The target was NADH dehydrogenase [ubiquinone] 1 alpha subcomplex assembly factor 3 from Pseudomonadota, or possibly one domain of it. The site lay across several of its strands and the neighbouring helices. Every structure and binding effect here was predicted by computer, and none was measured.

The target's sequence was: MDVSPFTAEGVYLIKGYGPGFIQVNQDRHDCSLIVGPGVLQTWALEPDAPLDRAALEPIVEMAPEMVLIGTGSAIRHLDPQVRQWLREVGIRVELVDTPNACRTYNFLVQEGRSFLAALVVLP

The starting minibinder, 64 residues long, was: MEEEVVFFNPEDDRRFLARIIAMLLKYYREYGEDEDDRRPSVFVLELIRIFYRRYGYGELLELQ

Modelled complex:
Amino acid sequence: MDVSPFTAEGVYLIKGYGPGFIQVNQDRHDCSLIVGPGVLQTWALEPDAPLDRAALEPIVEMAPEMVLIGTGSAIRHLDPQVRQWLREVGIRVELVDTPNACRTYNFLVQEGRSFLAALVVLP
Amino acid sequence: MEEEVVFFNPEDDRRFLARIIAMLLKYYREYGEDEDDRRPSVFVLELIRIFYRRYGYGELLELQ
């Protein structure tokens, strides 16, 4: 029986979350995060900051084909001009609340999908 | 806001994946009519494919 742990070696999996933190593998991160295959870094923004071009610039610089944005406690939409900007640079975006984004990230990364998740930490 | 700390349990994966798919389909029906570039079909189709691969294995994938 091929019972692997929930992680393949070298894969970042989100194990859980709570007020002010997201746990990736065995490490607790007290900040918003950008995470993906081979990527784990701080997303420097306040938990309730607007999701404008300045907030998304670090993600655009990584030039992903797809980004899953965890928008915090509740789903938020991007302003039309920000969405158009992402379209112009060729980035597909999906927005959900951070709790659902964390679970969705795990489903996608375990299937070998290439994308970034940008997760606003819960307050 | 009452959910202080949550740790994921793989035994719940089927339930949460189904819930997320349903949420995204409902959400796009309500808001996605004004969006272009085939949202939400591309993203949610990946999740549906994953769901059937894990839980409806064999039969649904053979139908294409």

A script chose replacements in the binder, applying each set to the best design so far, the baseline.

We began with V6T, I20S and F43L. Binder V6 paired with target Y17, I20 grazed the target helix around T104, and F43 lay against target M66, L68, E94 and L108. The outcome was a predicted destabilization of the complex. The threonine kept the pairing, but the serine no longer reached F107, and the leucine lost M66 and L68 while gaining T104. Smaller side chains probably covered this hydrophobic surface less well.

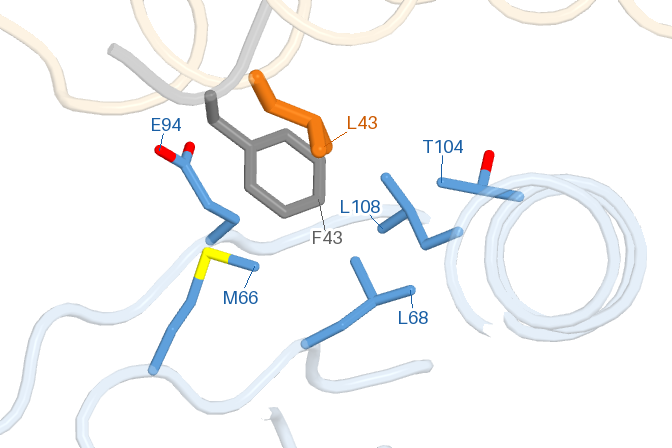
F43L is shown with target M66, L68, E94, T104 and L108, the old side chain gray, the new one orange and the target's residues blue. Only one of the repeated predictions is pictured each time, with dashes for its possible hydrogen bonds; the text counts only contacts that most of the models share.

Next came E4V, D13K and R54L. Binder E4 brushed target Y17, D13 rested on target F107, and R54 formed a salt bridge with target E111. The variant's modelled grip loosened. The lysine gained a bridge to E111, but the leucine had no stable partner and the valine made only glancing contact. The pose shifted and binder V6 lost its backbone pairing with Y17, a plausible cost.

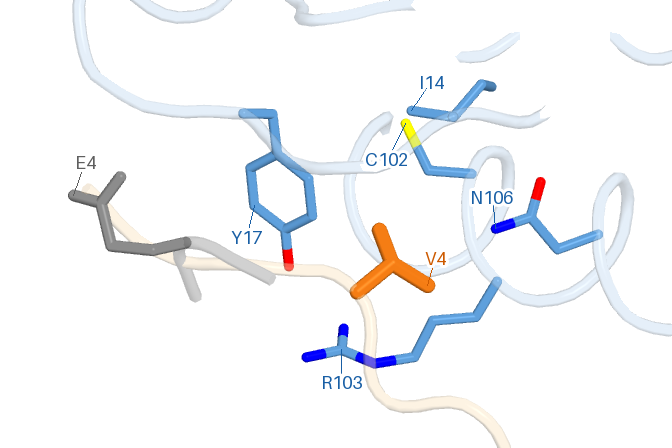
E4V is shown with target I14, Y17 and R103, the old binder laid onto the new pose.

Another design combined F16W, I20N and R54Q. Binder F16 leaned on target R103, I20 sat lightly nearby, and R54 bridged to target E111. So, against the baseline, this variant was predicted to bind more weakly. It could not be placed reliably on the target, leaving no contacts to explain the result.

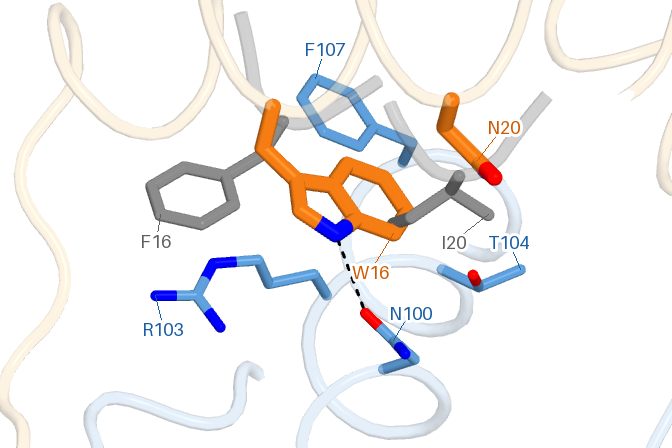
F16W and I20N are shown with target N100, R103, T104 and F107.

Then came E4V, V6L and L24M. Binder E4 skimmed target Y17, V6 paired with it, and L24 just reached target E94 and V96. Predicted binding strength was higher, and this became the baseline. The binder's strand slid by two residues. V4 now paired with Y17, while L6 hydrogen-bonded to the target's K15 backbone and took over from binder F8 in a pocket lined by target I14, Y17, C102 and R103. Binder M24 settled on target E94, and D13 bridged to target R103. The rearrangement may have helped, though no single replacement could be credited.

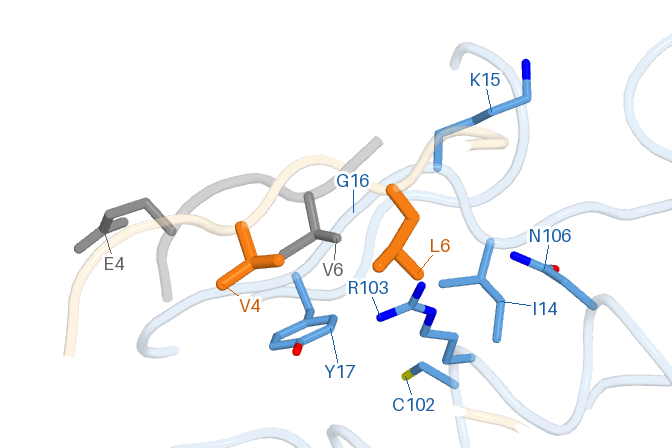
V6L and E4V are shown with target I14, K15, Y17, C102 and R103, the old binder laid onto the new pose.

From there we had E2R, V5P and V42I. Binder E2 and V5 lightly touched the target strand around G16, and V42 rested on target M66. Binding after these replacements was predicted to be reduced. The isoleucine kept M66, but the strand slid again: the arginine paired with target Y17, the proline met R103, and binder L6 left target I14. Proline lacks a backbone hydrogen-bond donor and may have disturbed the strand.

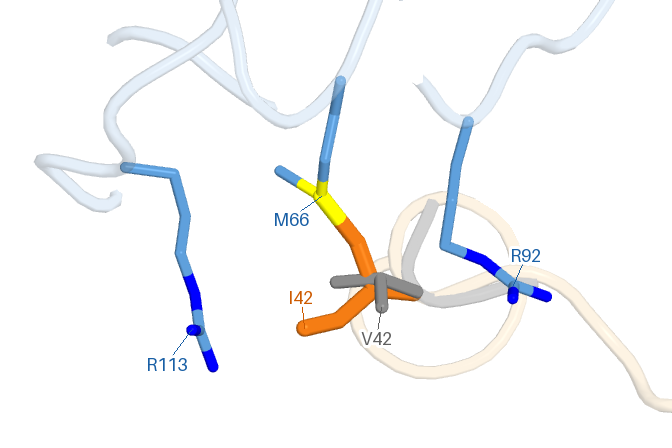
V42I is shown with target M66, R92 and R113.

The following design carried M1G, D37E and E46L. Binder M1 touched target L122, D37 bridged to target R87, and E46 bridged to target R113 while lying close to the like charge of target E111. Modelled binding was improved, and all three were carried forward. G1 and E37 made only faint contact, whereas L46 nestled against target M66, L108 and R113. Trading charge repulsion for hydrophobic contact was a likely benefit, though it was not tested alone.

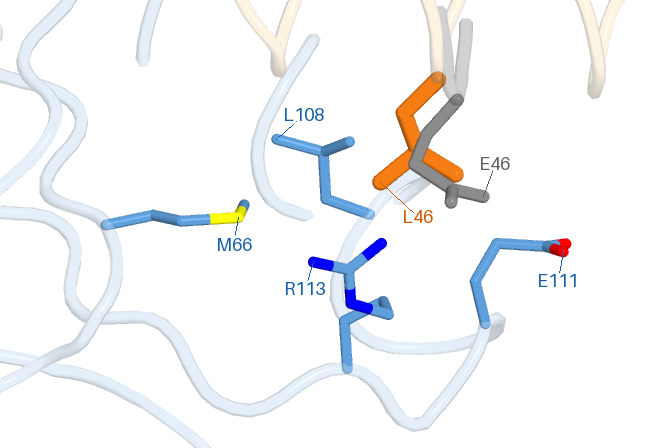
E46L is shown with target M66, L108, E111 and R113.

We turned to E3Y and E33L. Binder E3 lay on target F21 and bridged to target R28, while E33 had no lasting contact. The computed outcome was a complex of about unchanged stability, so the baseline stayed. The tyrosine kept F21 without the bridge, and the leucine found no partner. The bridge appeared dispensable, at least with an aromatic ring in its place.

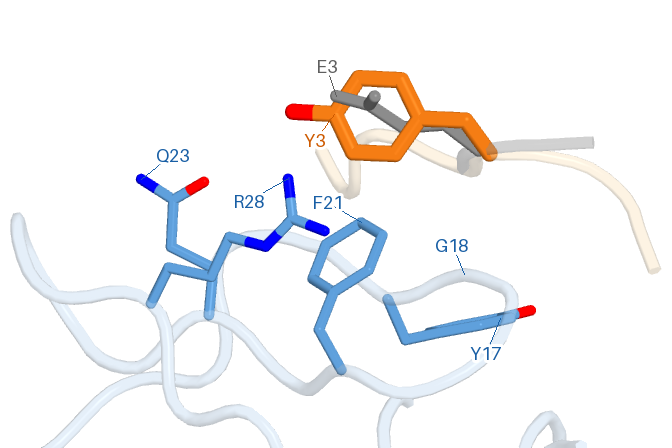
E3Y is shown with target Y17, F21 and R28.

Next were L6Y and F16Q. Binder L6 filled the pocket by target I14, and F16 covered target R103, T104 and F107. The predicted grip slackened. The tyrosine lay outside the pocket, the strand changed register, and the glutamine retained only R103. The pocket may not have accommodated a hydroxyl, and the lost ring at position 16 could also have mattered.

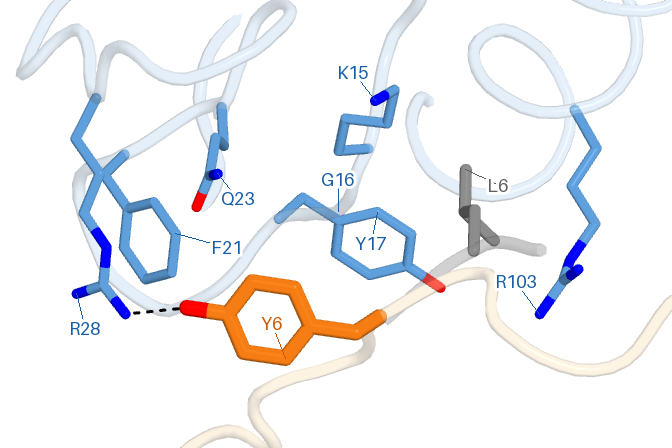
L6Y is shown with target K15, G16, Y17, F21 and Q23.

Then E33L came with V42I and I50Y. Binder E33 was free of the target, V42 touched target M66 and R92, and I50 lay against target F107 and E111. Compared with the baseline, the variant was predicted to bind far more weakly. All three positions kept their previous contacts or lack of them, although binder F8, D12 and F16 lost contacts along the target helix. These changes did not readily explain so large a drop.

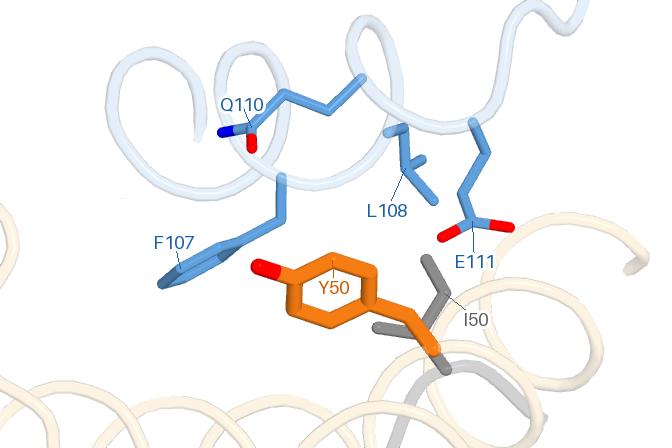
I50Y is shown with target F107, L108, Q110 and E111.

Another design brought F8H, I20V and R49Q. Binder F8 touched target F6, F107 and Q110, I20 touched target N100, and R49 sat near the like charge of target R113. Predicted binding strength fell below the baseline's. The histidine made no stable contact, the valine merely grazed T104, and binder D36 lost its bridge to target R87. Lost hydrophobic contact probably outweighed any relief of repulsion from the glutamine.

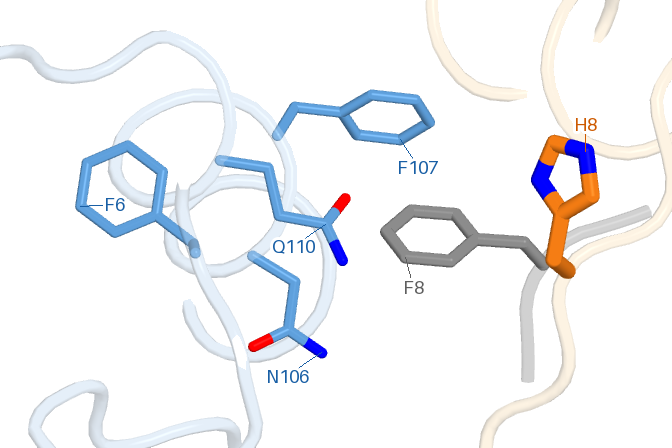
F8H is shown with target F6, N106, F107 and Q110.

L6I and E37P followed. Binder L6 occupied its pocket, and E37 brushed target R83. Binding afterward was computed to be about unchanged, and neither was kept. The isoleucine held the pocket and the backbone bond to K15, while the proline stayed off the target. One aliphatic side chain apparently stood in for another, even though binder F8 and D36 lost contacts.

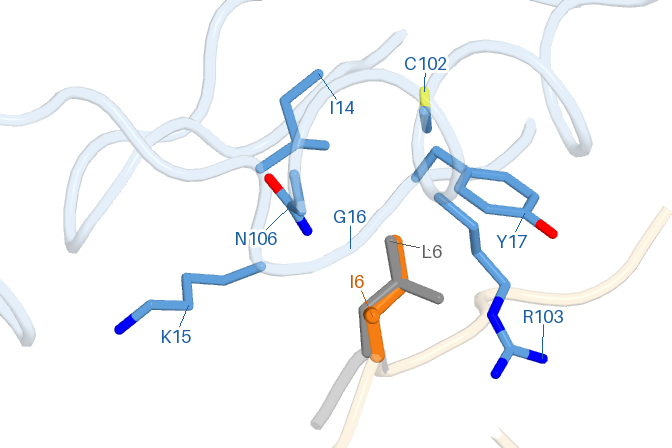
L6I is shown with target I14, K15, Y17, C102 and R103.

Then came V4E, V5E and L6V. Binder V4 paired with target Y17, V5 skimmed target K15 and G16, and L6 sat in the pocket. Modelled binding was roughly preserved, leaving the baseline in place. The strand returned to its starting register, with the valine on Y17 and binder F8 back at target I14 and K15. E4 hardly touched the target, but E5 took over the contacts with target F21 and R28. Either register could apparently serve when these sites were occupied.

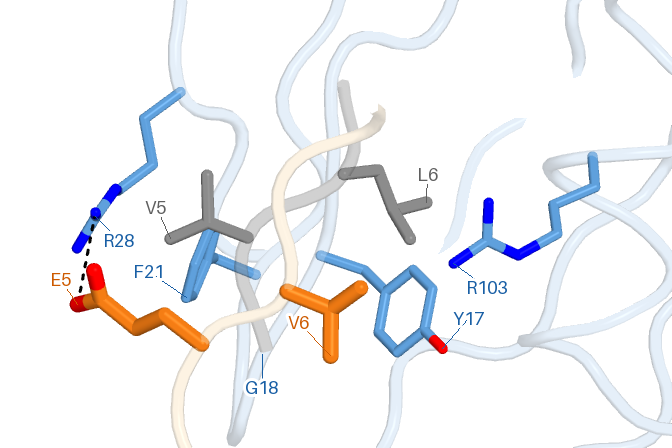
L6V and V5E are shown with target Y17, F21 and R28, the old binder laid onto the new pose.

We moved to G1M, V5E and F16E. Binder G1 and V5 made only light contacts, while F16 spanned target R103, T104 and F107. The outcome was a complex predicted to be less stable. The methionine reached target P19 and L122, and E5 remained peripheral. E16 bridged to R103 but lost T104, and binder F8 and D12 lost contacts too. A salt bridge seemed a poor substitute for the phenyl ring.

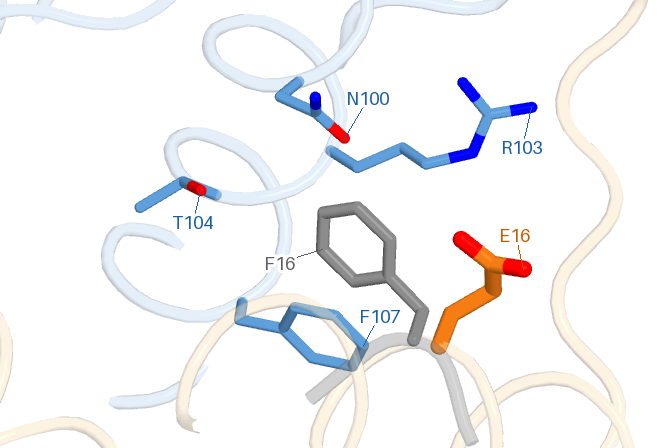
F16E is shown with target N100, R103, T104 and F107.

The next set was E3L, D12L and R53K. Binder E3 engaged target F21 and R28, D12 had a backbone hydrogen bond with target R103, and R53 bridged to target E111. The modelled grip weakened. L3 kept only F21, L12 came away from the target, and the lysine preserved its bridge. Binder F8 also left target F107. Several modest losses may have added up.

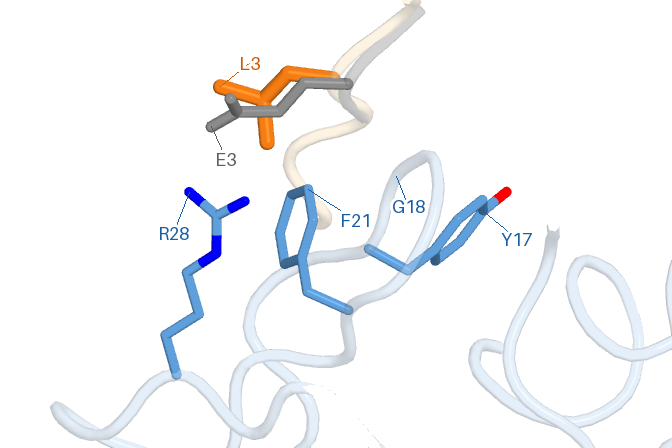
E3L is shown with target Y17, F21 and R28.

After that came L6F, D12A and E37V. Binder L6 filled the pocket, D12 bonded to target R103, and E37 lightly met target R83. Variant and baseline were predicted to bind about equally, so the baseline remained. The phenylalanine reproduced the leucine's contacts, the alanine only brushed R103, and the valine had no partner. The pocket evidently had room for a ring, and D12's hydrogen bond seemed inessential.

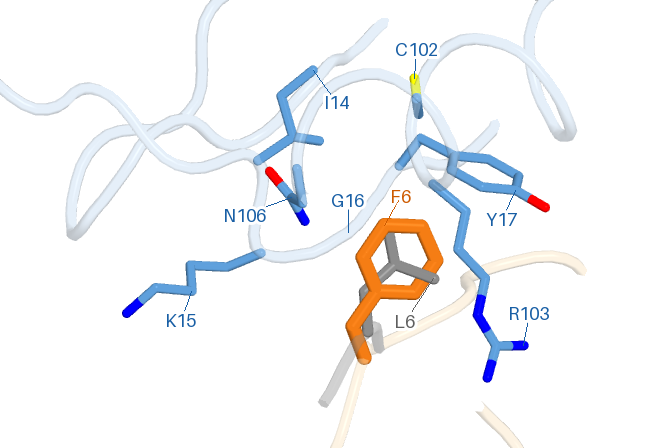
L6F is shown with target I14, K15, Y17, C102 and R103.

Then Y28T was paired with E33L. Neither binder Y28 nor E33 held a stable contact with the target. Predicted binding strength rose, giving a new baseline. T28 only grazed target E94, but L33 now lay on target P80, R83 and Q84, and binder D34 bridged to target R87. Since the same leucine had found no partner earlier, removing the bulky tyrosine probably let the loop settle onto this helix.

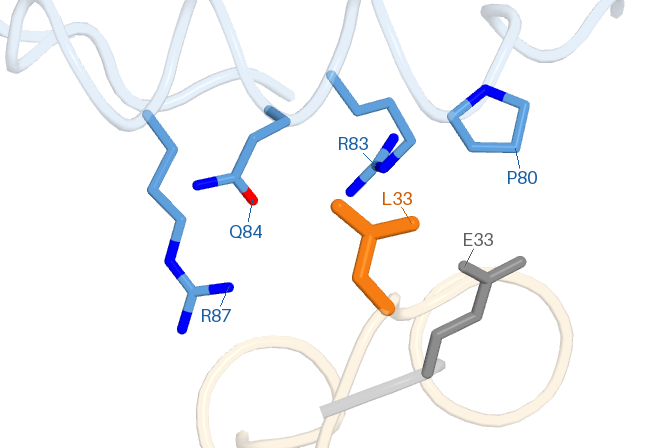
E33L is shown with target P80, R83, Q84 and R87, the old binder laid onto the new pose.

On that background came E3Y, I50Y and L60W. Binder E3 engaged target F21 and R28, I50 touched target F107 and E111, and L60 was off the interface. Computed binding was essentially unchanged, and none was retained. Y3 kept F21, Y50 kept both partners, and W60 stayed clear, while binder R49 gained a bridge to E111. Tyrosine at position 50 was thus tolerated here, so the earlier large drop could not be blamed on it alone.

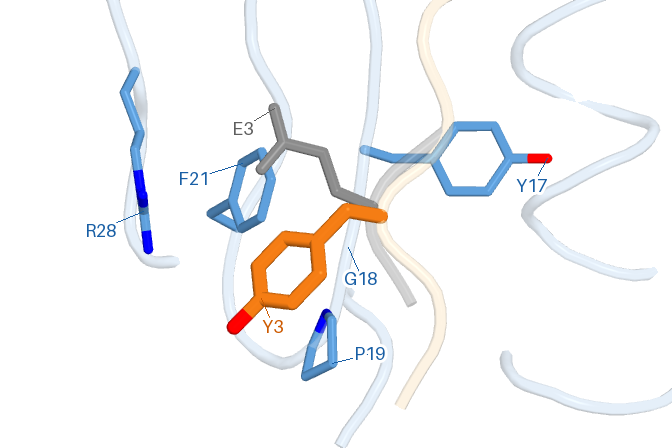
E3Y is shown with target Y17, F21 and R28.

The best design was therefore the one that added Y28T and E33L to M1G, E4V, V6L, L24M, D37E and E46L. It was predicted to bind far better than the start, with a confidently modelled interface.

Its sequence was: GEEVVLFFNPEDDRRFLARIIAMMLKYTREYGLDEDERRPSVFVLLLIRIFYRRYGYGELLELQ

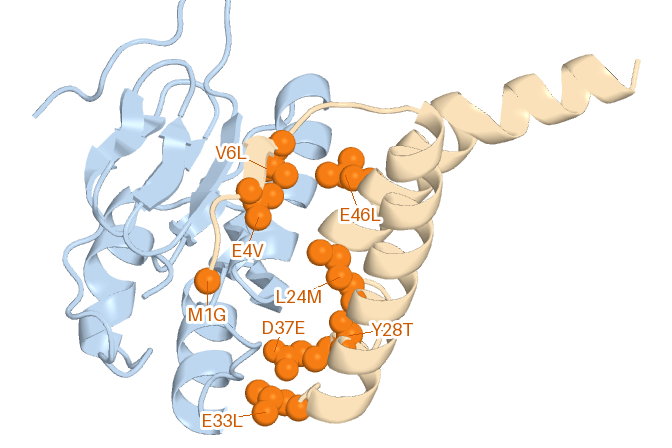
The final complex is shown with the target pale blue, the binder pale orange, and side chains differing from the start as orange spheres.

So what did this target want? The predictions favored a binder strand paired with the backbone of target K15 and Y17, with a hydrophobic side chain in the pocket beside I14 and C102. Leucine, isoleucine or phenylalanine at binder position 6 served, as did F8 in the other register.

They also favored hydrophobic cover from binder F8, F16 and I20 along the target helix from N100 to Q110, and from F43, L46 and L47 over the patch around target M66, L68 and L108. A leucine at binder position 33, accompanied by threonine at 28, extended the interface to target P80. Around the rim, binder acids met target R83, R87 and R103, and binder R53 met target E111.

The predictions argued against replacing binder F16, shrinking I20 or F43, putting proline or a pocket-facing tyrosine in the strand, and placing an acid at position 46 beside target E111. Because the replacements came in groups, each of those preferences remained an inference.